# Shaping a nanobody against a bacterial DUF433 domain-containing protein

The target is a bacterial DUF433 domain-containing protein: MNMNPIIKHISVNPNVCFGKPCIHGTRIWVSLILDFLANGTTIQEILEEYPQLSMEDIYAVFAYGAEMSRQRYVELPFEVVA

The starting nanobody, numbered sequentially along its chain, is: QVQLVESGGGLVQAGGSLRLSCAASERISSFGLMGWFRQAPGKEREFVAAILRLGGRTDYADSVKGRFTISRDNNKNTISLQMNSLKPEDTAVYYCAAGRVPYGDYSPEEFDHWGQGTQVTVSS

The predicted pose of the binder on its target:
Amino acid sequence: MNMNPIIKHISVNPNVCFGKPCIHGTRIWVSLILDFLANGTTIQEILEEYPQLSMEDIYAVFAYGAEMSRQRYVELPFEVVA
Amino acid sequence: QVQLVESGGGLVQAGGSLRLSCAASERISSFGLMGWFRQAPGKEREFVAAILRLGGRTDYADSVKGRFTISRDNNKNTISLQMNSLKPEDTAVYYCAAGRVPYGDYSPEEFDHWGQGTQVTVSS
């Protein structure tokens, strides 16, 4: 069961992200964003470095982390890149 | 045109140390991602280490973690790779590379500019 409508901002694609969760429409790994935040980088600094990202993308990263911390399976959209 | 020039390669005995340096023709602060790759004969090019502009984050391949240290010196406009406890398996041509921003996968596609490489040979 999908946990959160924000999940539409996160997807997997073996050809773009090597099967890791990425922010939808980008090659940016969710884990990279989480690592920045965990090491004290602010959301503003991330959005300045990645102008293609929105605040909603950051909220989706947080929501993904919260769901994974509950040890639930999160079904992500499979994105095929031609 | 961005140019990256490696130096510091050479022959060293196993267990020894070597420090590679990479000088850039532009300010290295303009790159969100810089790093080192290596390629041994008959093998694919592999990621070694990266240093990111954002937060000063560093990342390493598992095979070198704890032995290699990447650093950045904005005043000298260089990045460096300190290689300690060298093993024969570390023998390769080492390439400096730079890209605009990281995505997190550290594939060669993240890097727009490459140096010509410097040979590191570790003898037993």

Every structure and binding verdict here comes from computation rather than from experiment.

## 1. L54V

L54V is flagged as probably binding far more loosely than the starting design, which is the first incumbent, or best design so far. The binder's L54, in CDR2, nestles among target residues F36, T41, E45, I46 and E49. With valine there, the binder cannot be placed reliably. Valine is also hydrophobic but one carbon shorter, so it may fail to reach across this patch.

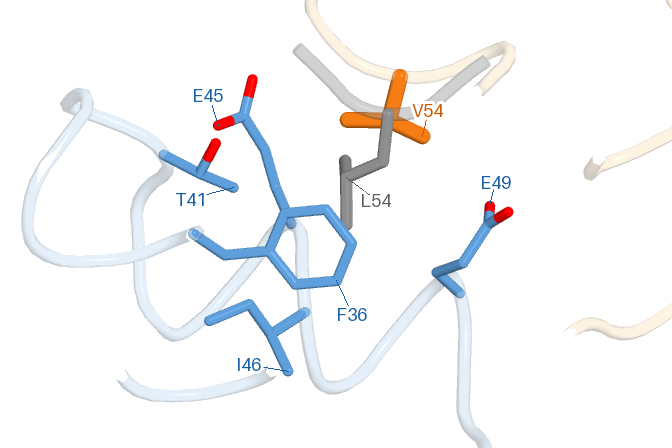
L54V laid onto the earlier pose near target F36, T41, E45, I46 and E49, with the old side chain gray, the new one orange and target residues blue. In every panel, a dashed line is a polar contact in that particular model; only those that persist from model to model count as bonds in the text.

## 2. P102D

If P102D is introduced, the predicted verdict for binding is severe impairment. In CDR3, the binder's P102 rests against target L32, and its backbone makes a hydrogen bond to target Y50. The aspartate design has no dependable pose. A carboxylate is costly to strip of water, and it is probably a poor neighbour for a leucine side chain.

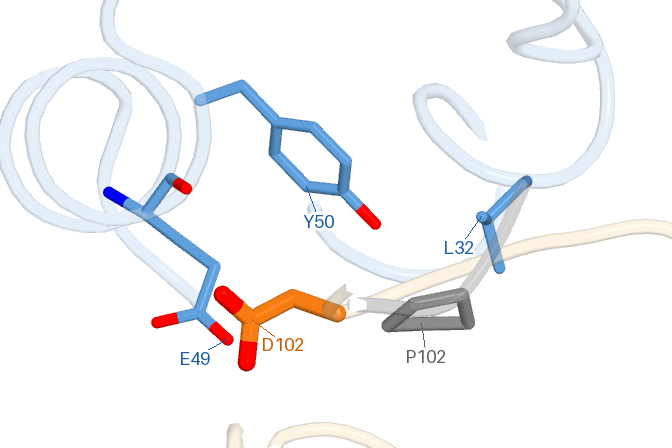
P102D laid onto the earlier pose, beside target L32, E49 and Y50.

## 3. Y103I

Checked in silico, Y103I looks like a downgrade. The binder's Y103, also in CDR3, lies against target R27 and I28, while its main chain forms a hydrogen bond with that of target W29. Isoleucine leaves the binding mode uncertain. It preserves hydrophobic character, but a branched aliphatic group may be no substitute for a broad ring lying along an arginine.

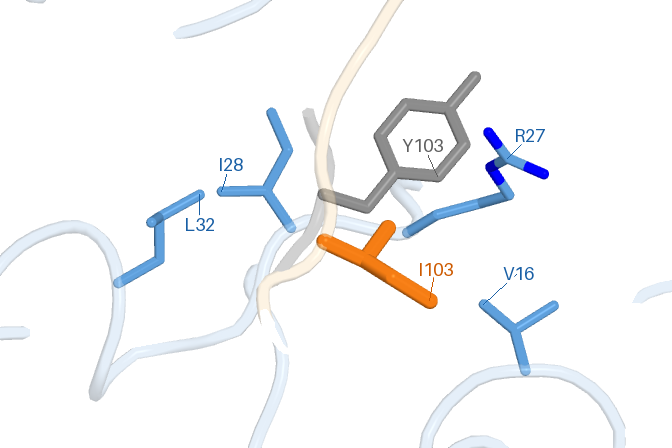
Y103I, with target V16, R27, I28 and L32.

## 4. P102Y

On this prediction, P102Y makes binding stronger. Tyrosine keeps proline's contact with target L32 and the backbone hydrogen bond to Y50, and it also reaches F36. The larger ring plausibly covers more of the target's hydrophobic surface.

Contacts shift elsewhere too. The binder's E110 gains a salt bridge to target R27, its R57 loses both packing and a salt bridge with target D35, and its V101 leaves target E49. The gain is therefore the net result of a rearranged interface. P102Y is carried forward in the new incumbent.

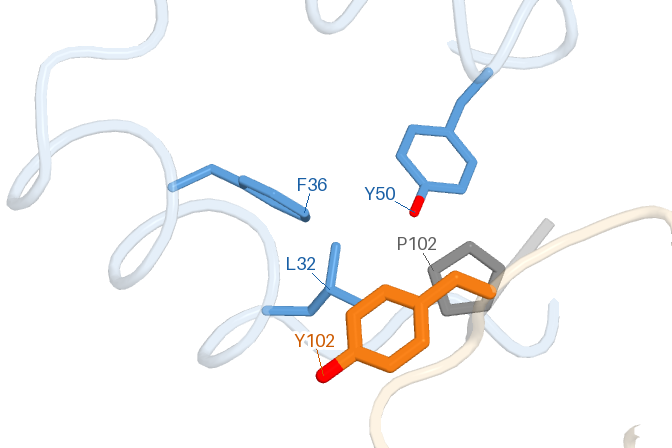
P102Y, with target L32, F36 and Y50.

## 5. L54S

The L54S design's computed affinity seems far lower than the incumbent's. Leucine now touches target F36, T41, E45 and E49, whereas serine yields no trustworthy complex. Small and polar, it probably leaves the target's phenylalanine and the nonpolar stems of the glutamates uncovered.

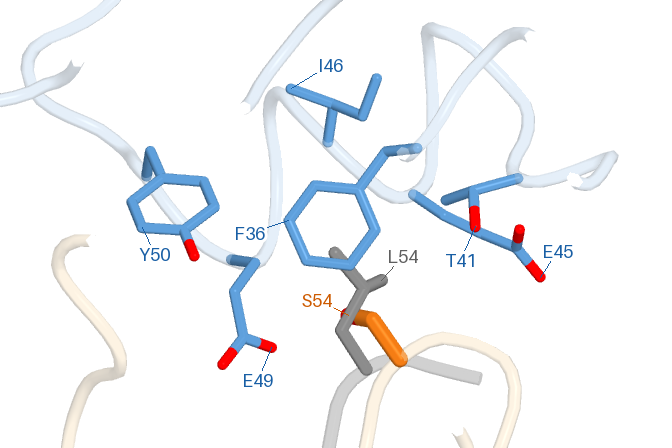
L54S, with target F36, T41, E45, I46, E49 and Y50.

## 6. L54T

If L54T is applied to the binder, binding is expected to go down. Leucine's contacts with target F36, T41, E45 and E49 again give way to an unresolved pose. Like valine and serine, threonine is probably too short. Its penalty is milder than theirs, which the contacts do not explain, and valine was tested on a different incumbent.

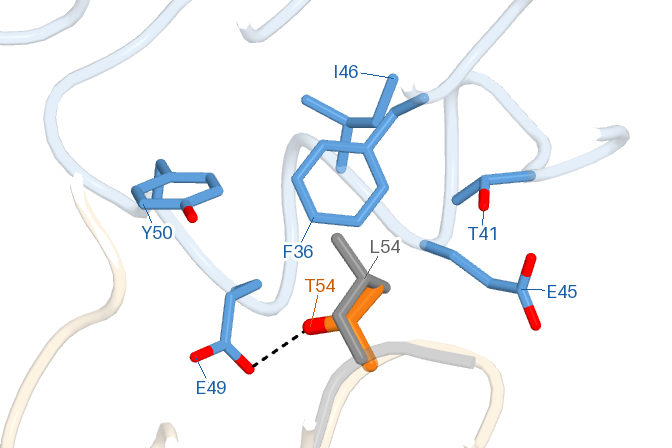
L54T, with target F36, T41, E45, I46, E49 and Y50.

## 7. L54I

L54I is flagged as probably tighter than the incumbent. Isoleucine retains the contacts with target F36, T41, E45 and E49 and restores one with I46, which leucine made in the starting design but has since lost. Next door, the binder's R53 now packs against target E49.

Leucine and isoleucine have the same size, so the benefit appears to come from shape. Branching near the backbone cannot be enough, since valine and threonine share that feature. The site seems to need the full hydrocarbon bulk as well. L54I joins P102Y in the incumbent.

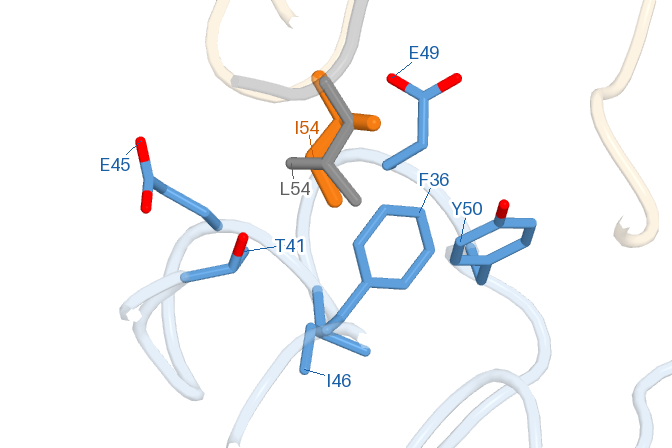
L54I, with target F36, T41, E45, I46, E49 and Y50.

## 8. I54R

With I54R, the predicted verdict is a large impairment. Isoleucine sits against target F36, T41, E45, I46 and E49, and arginine gives no credible placement. The nearby glutamates might seem to invite a positive charge, but the existing contacts are packing interactions. A long, charged side chain probably fits badly against F36 and I46.

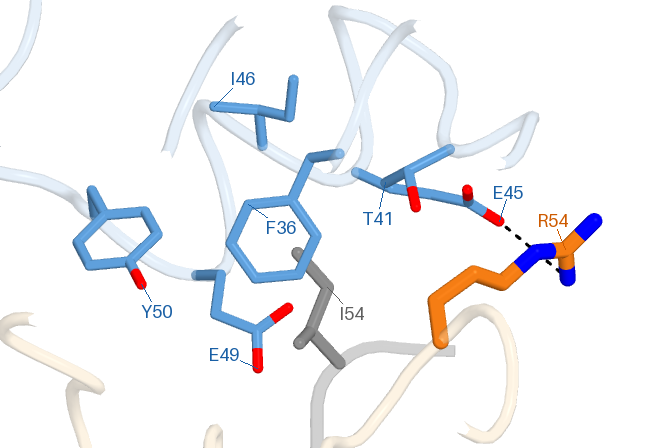
I54R, with target F36, T41, E45, I46, E49 and Y50.

## 9. Y103E

In silico, Y103E looks like a major downgrade. The incumbent's tyrosine leans on target R27 and I28, and with glutamate the position of the binder becomes unclear. An acid could in principle pair with R27, but it offers little to I28 and lacks the flat surface of the ring.

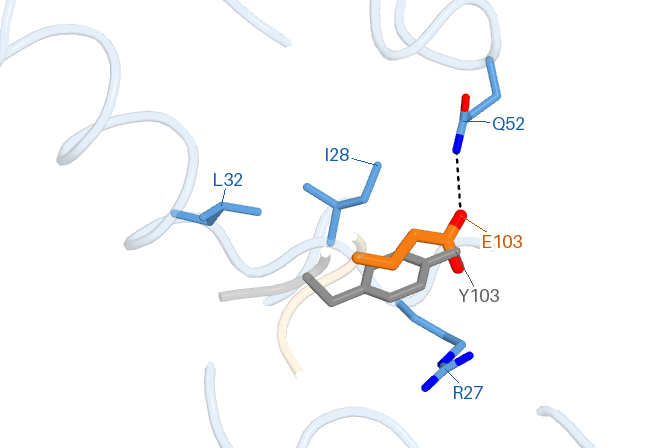
Y103E, with target R27, I28, L32 and Q52.

## 10. D105R

This prediction has D105R making binding much weaker. In the starting design, the binder's D105, in CDR3, touched target F18 and W29 and formed a salt bridge with R27. In the incumbent it has no persistent partner on the target, and neither does the arginine that replaces it. Direct contacts therefore do not explain the loss. Reversing the charge might disturb the loop or make the approach to R27 less favorable.

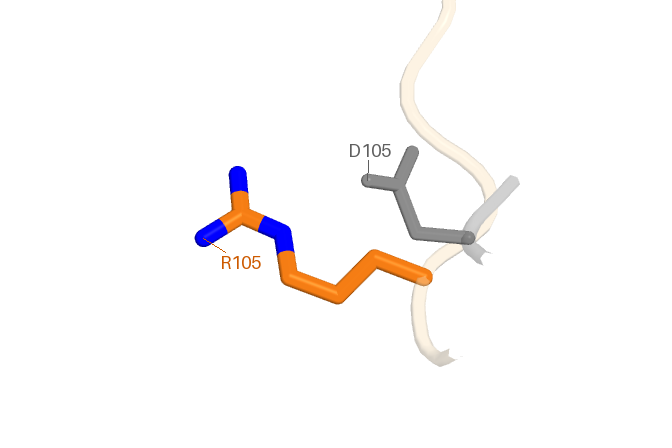
D105R, with the old binder laid onto the new pose and no target residue close enough to be drawn.

## 11. R53K

The modelled affinity of the R53K design appears lower than that of the incumbent. The binder's R53, in CDR2, both packs against target E49 and forms a salt bridge with it. Lysine keeps the bridge but loses the packing. Charge seems to be only part of the job, with arginine's flat guanidinium group offering a broader contact than lysine's amine.

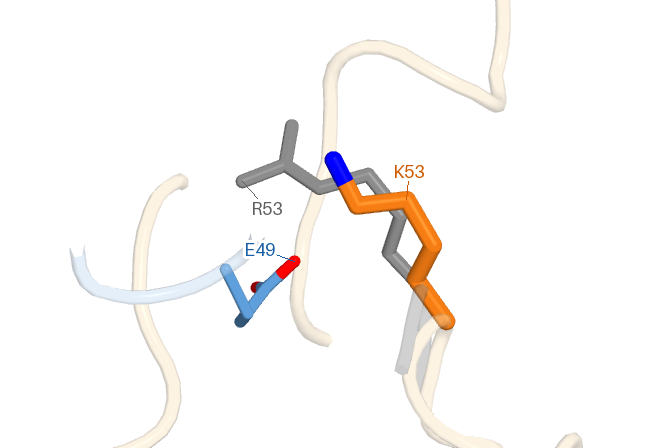
R53K, with target E49.

## 12. R57Y

Once R57Y is applied, predicted binding goes up. Having lost its pairing with target D35, the binder's R57, in CDR2, only grazes F36 and N39. Tyrosine settles against both and forms hydrogen bonds with the backbone of target N39 and with T41. A ring tipped with a hydroxyl suits a spot where hydrophobic surface borders polar groups.

These gains apparently outweigh the packing lost between binder R53 and target E49, and between binder I54 and target E45. The incumbent now carries P102Y, L54I and R57Y.

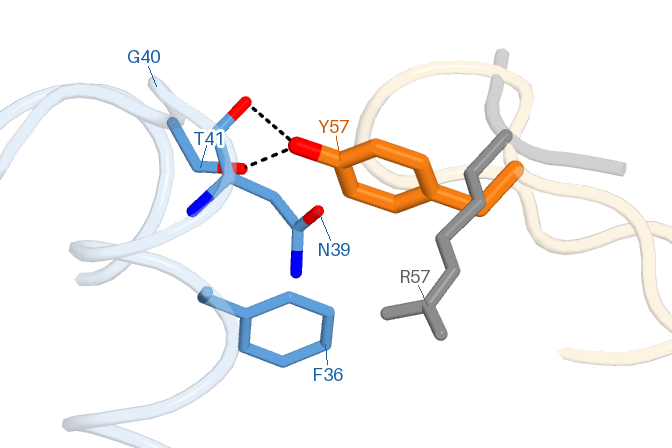
R57Y, with target F36, N39, G40 and T41.

## 13. R53L

R53L is flagged as probably far looser than the incumbent. The binder's R53 still holds its salt bridge to target E49, which leucine cannot form, and the design has no well-defined pose. The penalty is larger than with lysine, suggesting that the positive charge matters more than the exact group carrying it.

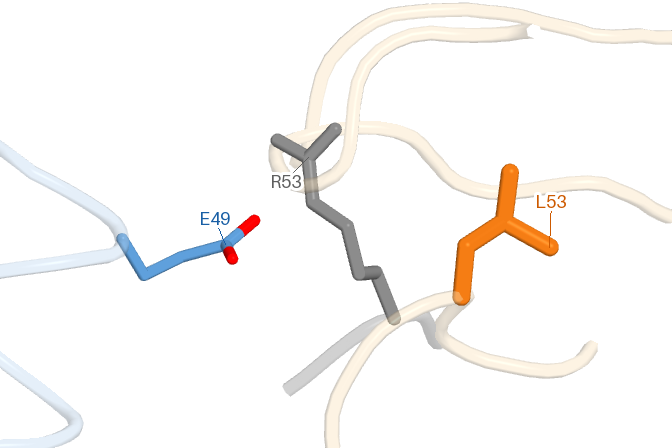
R53L laid onto the earlier pose, beside target E49.

## 14. Y103D

If Y103D is introduced, the computed verdict is heavy impairment. Aspartate stays against target R27 and even forms a salt bridge with it, but tyrosine's contact with I28 disappears. An ion pair near the solvent often yields little net energy, because both partners must give up water. Here it seems a poor trade for the ring.

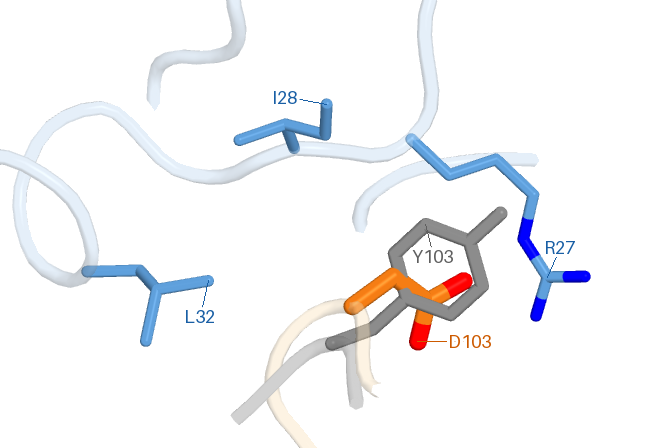
Y103D, with target R27, I28 and L32.

## 15. Y103K

Checked by computation, Y103K looks like a steep downgrade. Lysine still touches target R27, but it loses I28 and brings its positive charge close to the arginine's. Repulsion may contribute. However, acids also fare badly here, so the missing aromatic ring is the likelier common cause.

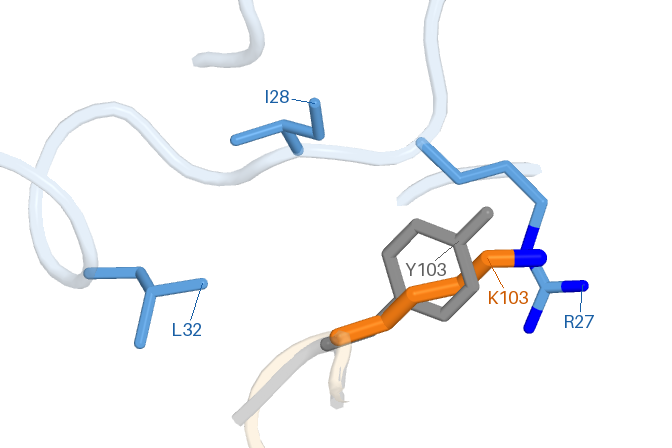
Y103K, with target R27, I28 and L32.

## 16. R53F

On this prediction, R53F weakens binding greatly. The salt bridge from binder R53 to target E49 is removed, and no convincing arrangement of the complex emerges. Phenylalanine is large and planar but, like leucine, uncharged. The result supports the inference that this position needs a cation to meet the glutamate.

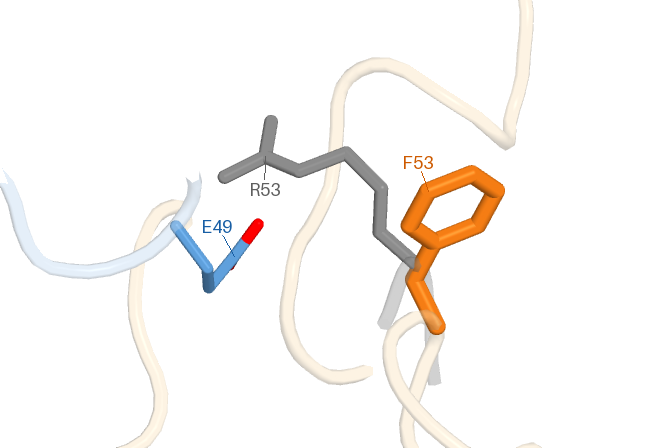
R53F, with target E49.

## 17. G104A

The G104A design seems to have lower predicted affinity than the incumbent. The binder's G104, in CDR3, only brushes target W29 and L32, whereas alanine's methyl group makes a definite contact with W29. That added contact does not account for a decline. Glycine may permit a backbone shape or a close approach that alanine hinders.

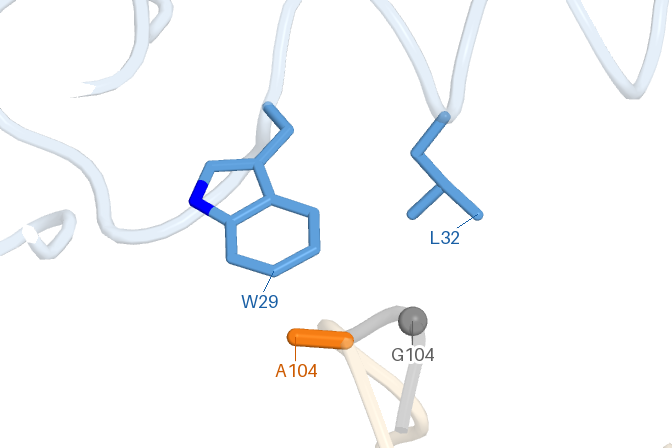
G104A, with target W29 and L32.

## 18. Y103E

If Y103E is applied to the present incumbent, which includes R57Y, binding is expected to fall sharply. This time glutamate is seen forming a salt bridge with target R27, while tyrosine's packing against R27 and I28 is lost. As with aspartate, complementary charge apparently cannot replace the surface that the ring covers.

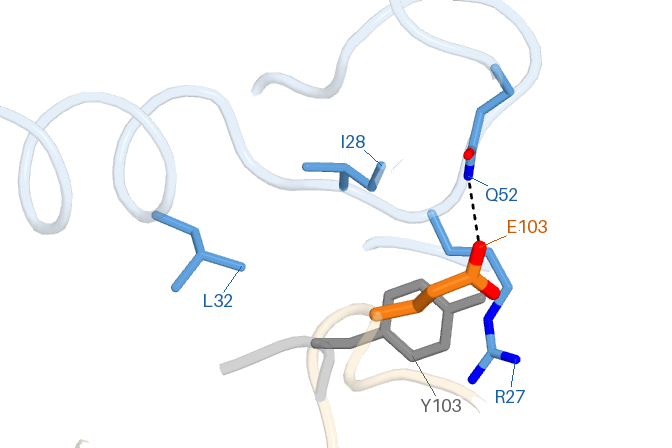
Y103E, with target R27, I28, L32 and Q52.

## 19. Y103V

Y103V is flagged as probably much looser than the incumbent. Where tyrosine lies firmly against target R27 and I28, valine only skims R27, I28, W29 and L32. It appears too small to fill the space. Isoleucine's milder penalty, on an earlier incumbent, is consistent with bulk helping, although neither aliphatic residue matches tyrosine.

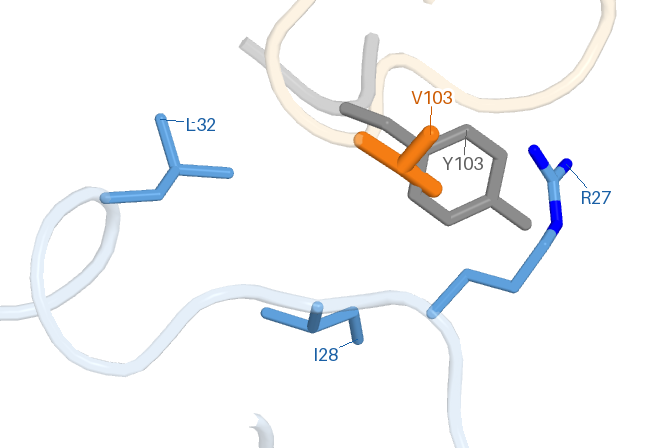
Y103V, with target R27, I28 and L32.

## What the target wants from a binder

The best design overall combines L54I, R57Y and P102Y. It is predicted to bind far better than the starting nanobody, with moderate confidence in the modelled interface.

Its sequence is: QVQLVESGGGLVQAGGSLRLSCAASERISSFGLMGWFRQAPGKEREFVAAILRIGGYTDYADSVKGRFTISRDNNKNTISLQMNSLKPEDTAVYYCAAGRVYYGDYSPEEFDHWGQGTQVTVSS

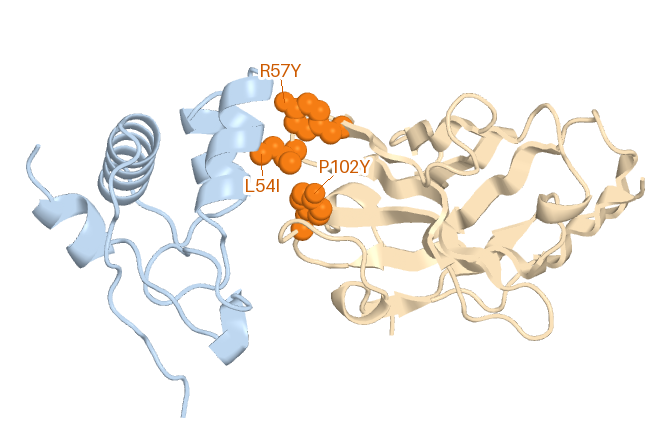
The whole final complex, with the target pale blue, the binder pale orange and the side chains that differ from the start shown as orange spheres.

The predictions favor a binder that surrounds the target's helical F36, here with L52, I54, Y57 and Y102. Position 54 does best with isoleucine, which also reaches target T41, I46 and E49. Leucine is the runner-up, while shorter or charged residues fare poorly. At 57, tyrosine combines packing with hydrogen bonds to target N39 and T41. At 102, tyrosine spans target L32 and F36 while its backbone bonds to Y50, which the binder's V101 also touches.

Along the target's loop at R27 and I28, the predictions favor keeping tyrosine at binder position 103 over every aliphatic or charged replacement tried, and keeping glycine at 104. Charge is useful in specific places: binder R53 pairs with target E49, and binder E110 with target R27, although position 110 is never varied.

The modelled outcomes argue against putting an acid at binder position 102, removing the positive charge at 53, or reversing the charge at 105, even though D105 has no lasting contact. Above all, they argue against giving up close-fitting hydrophobic or aromatic side chains at 54 and 103 for the prospect of a salt bridge.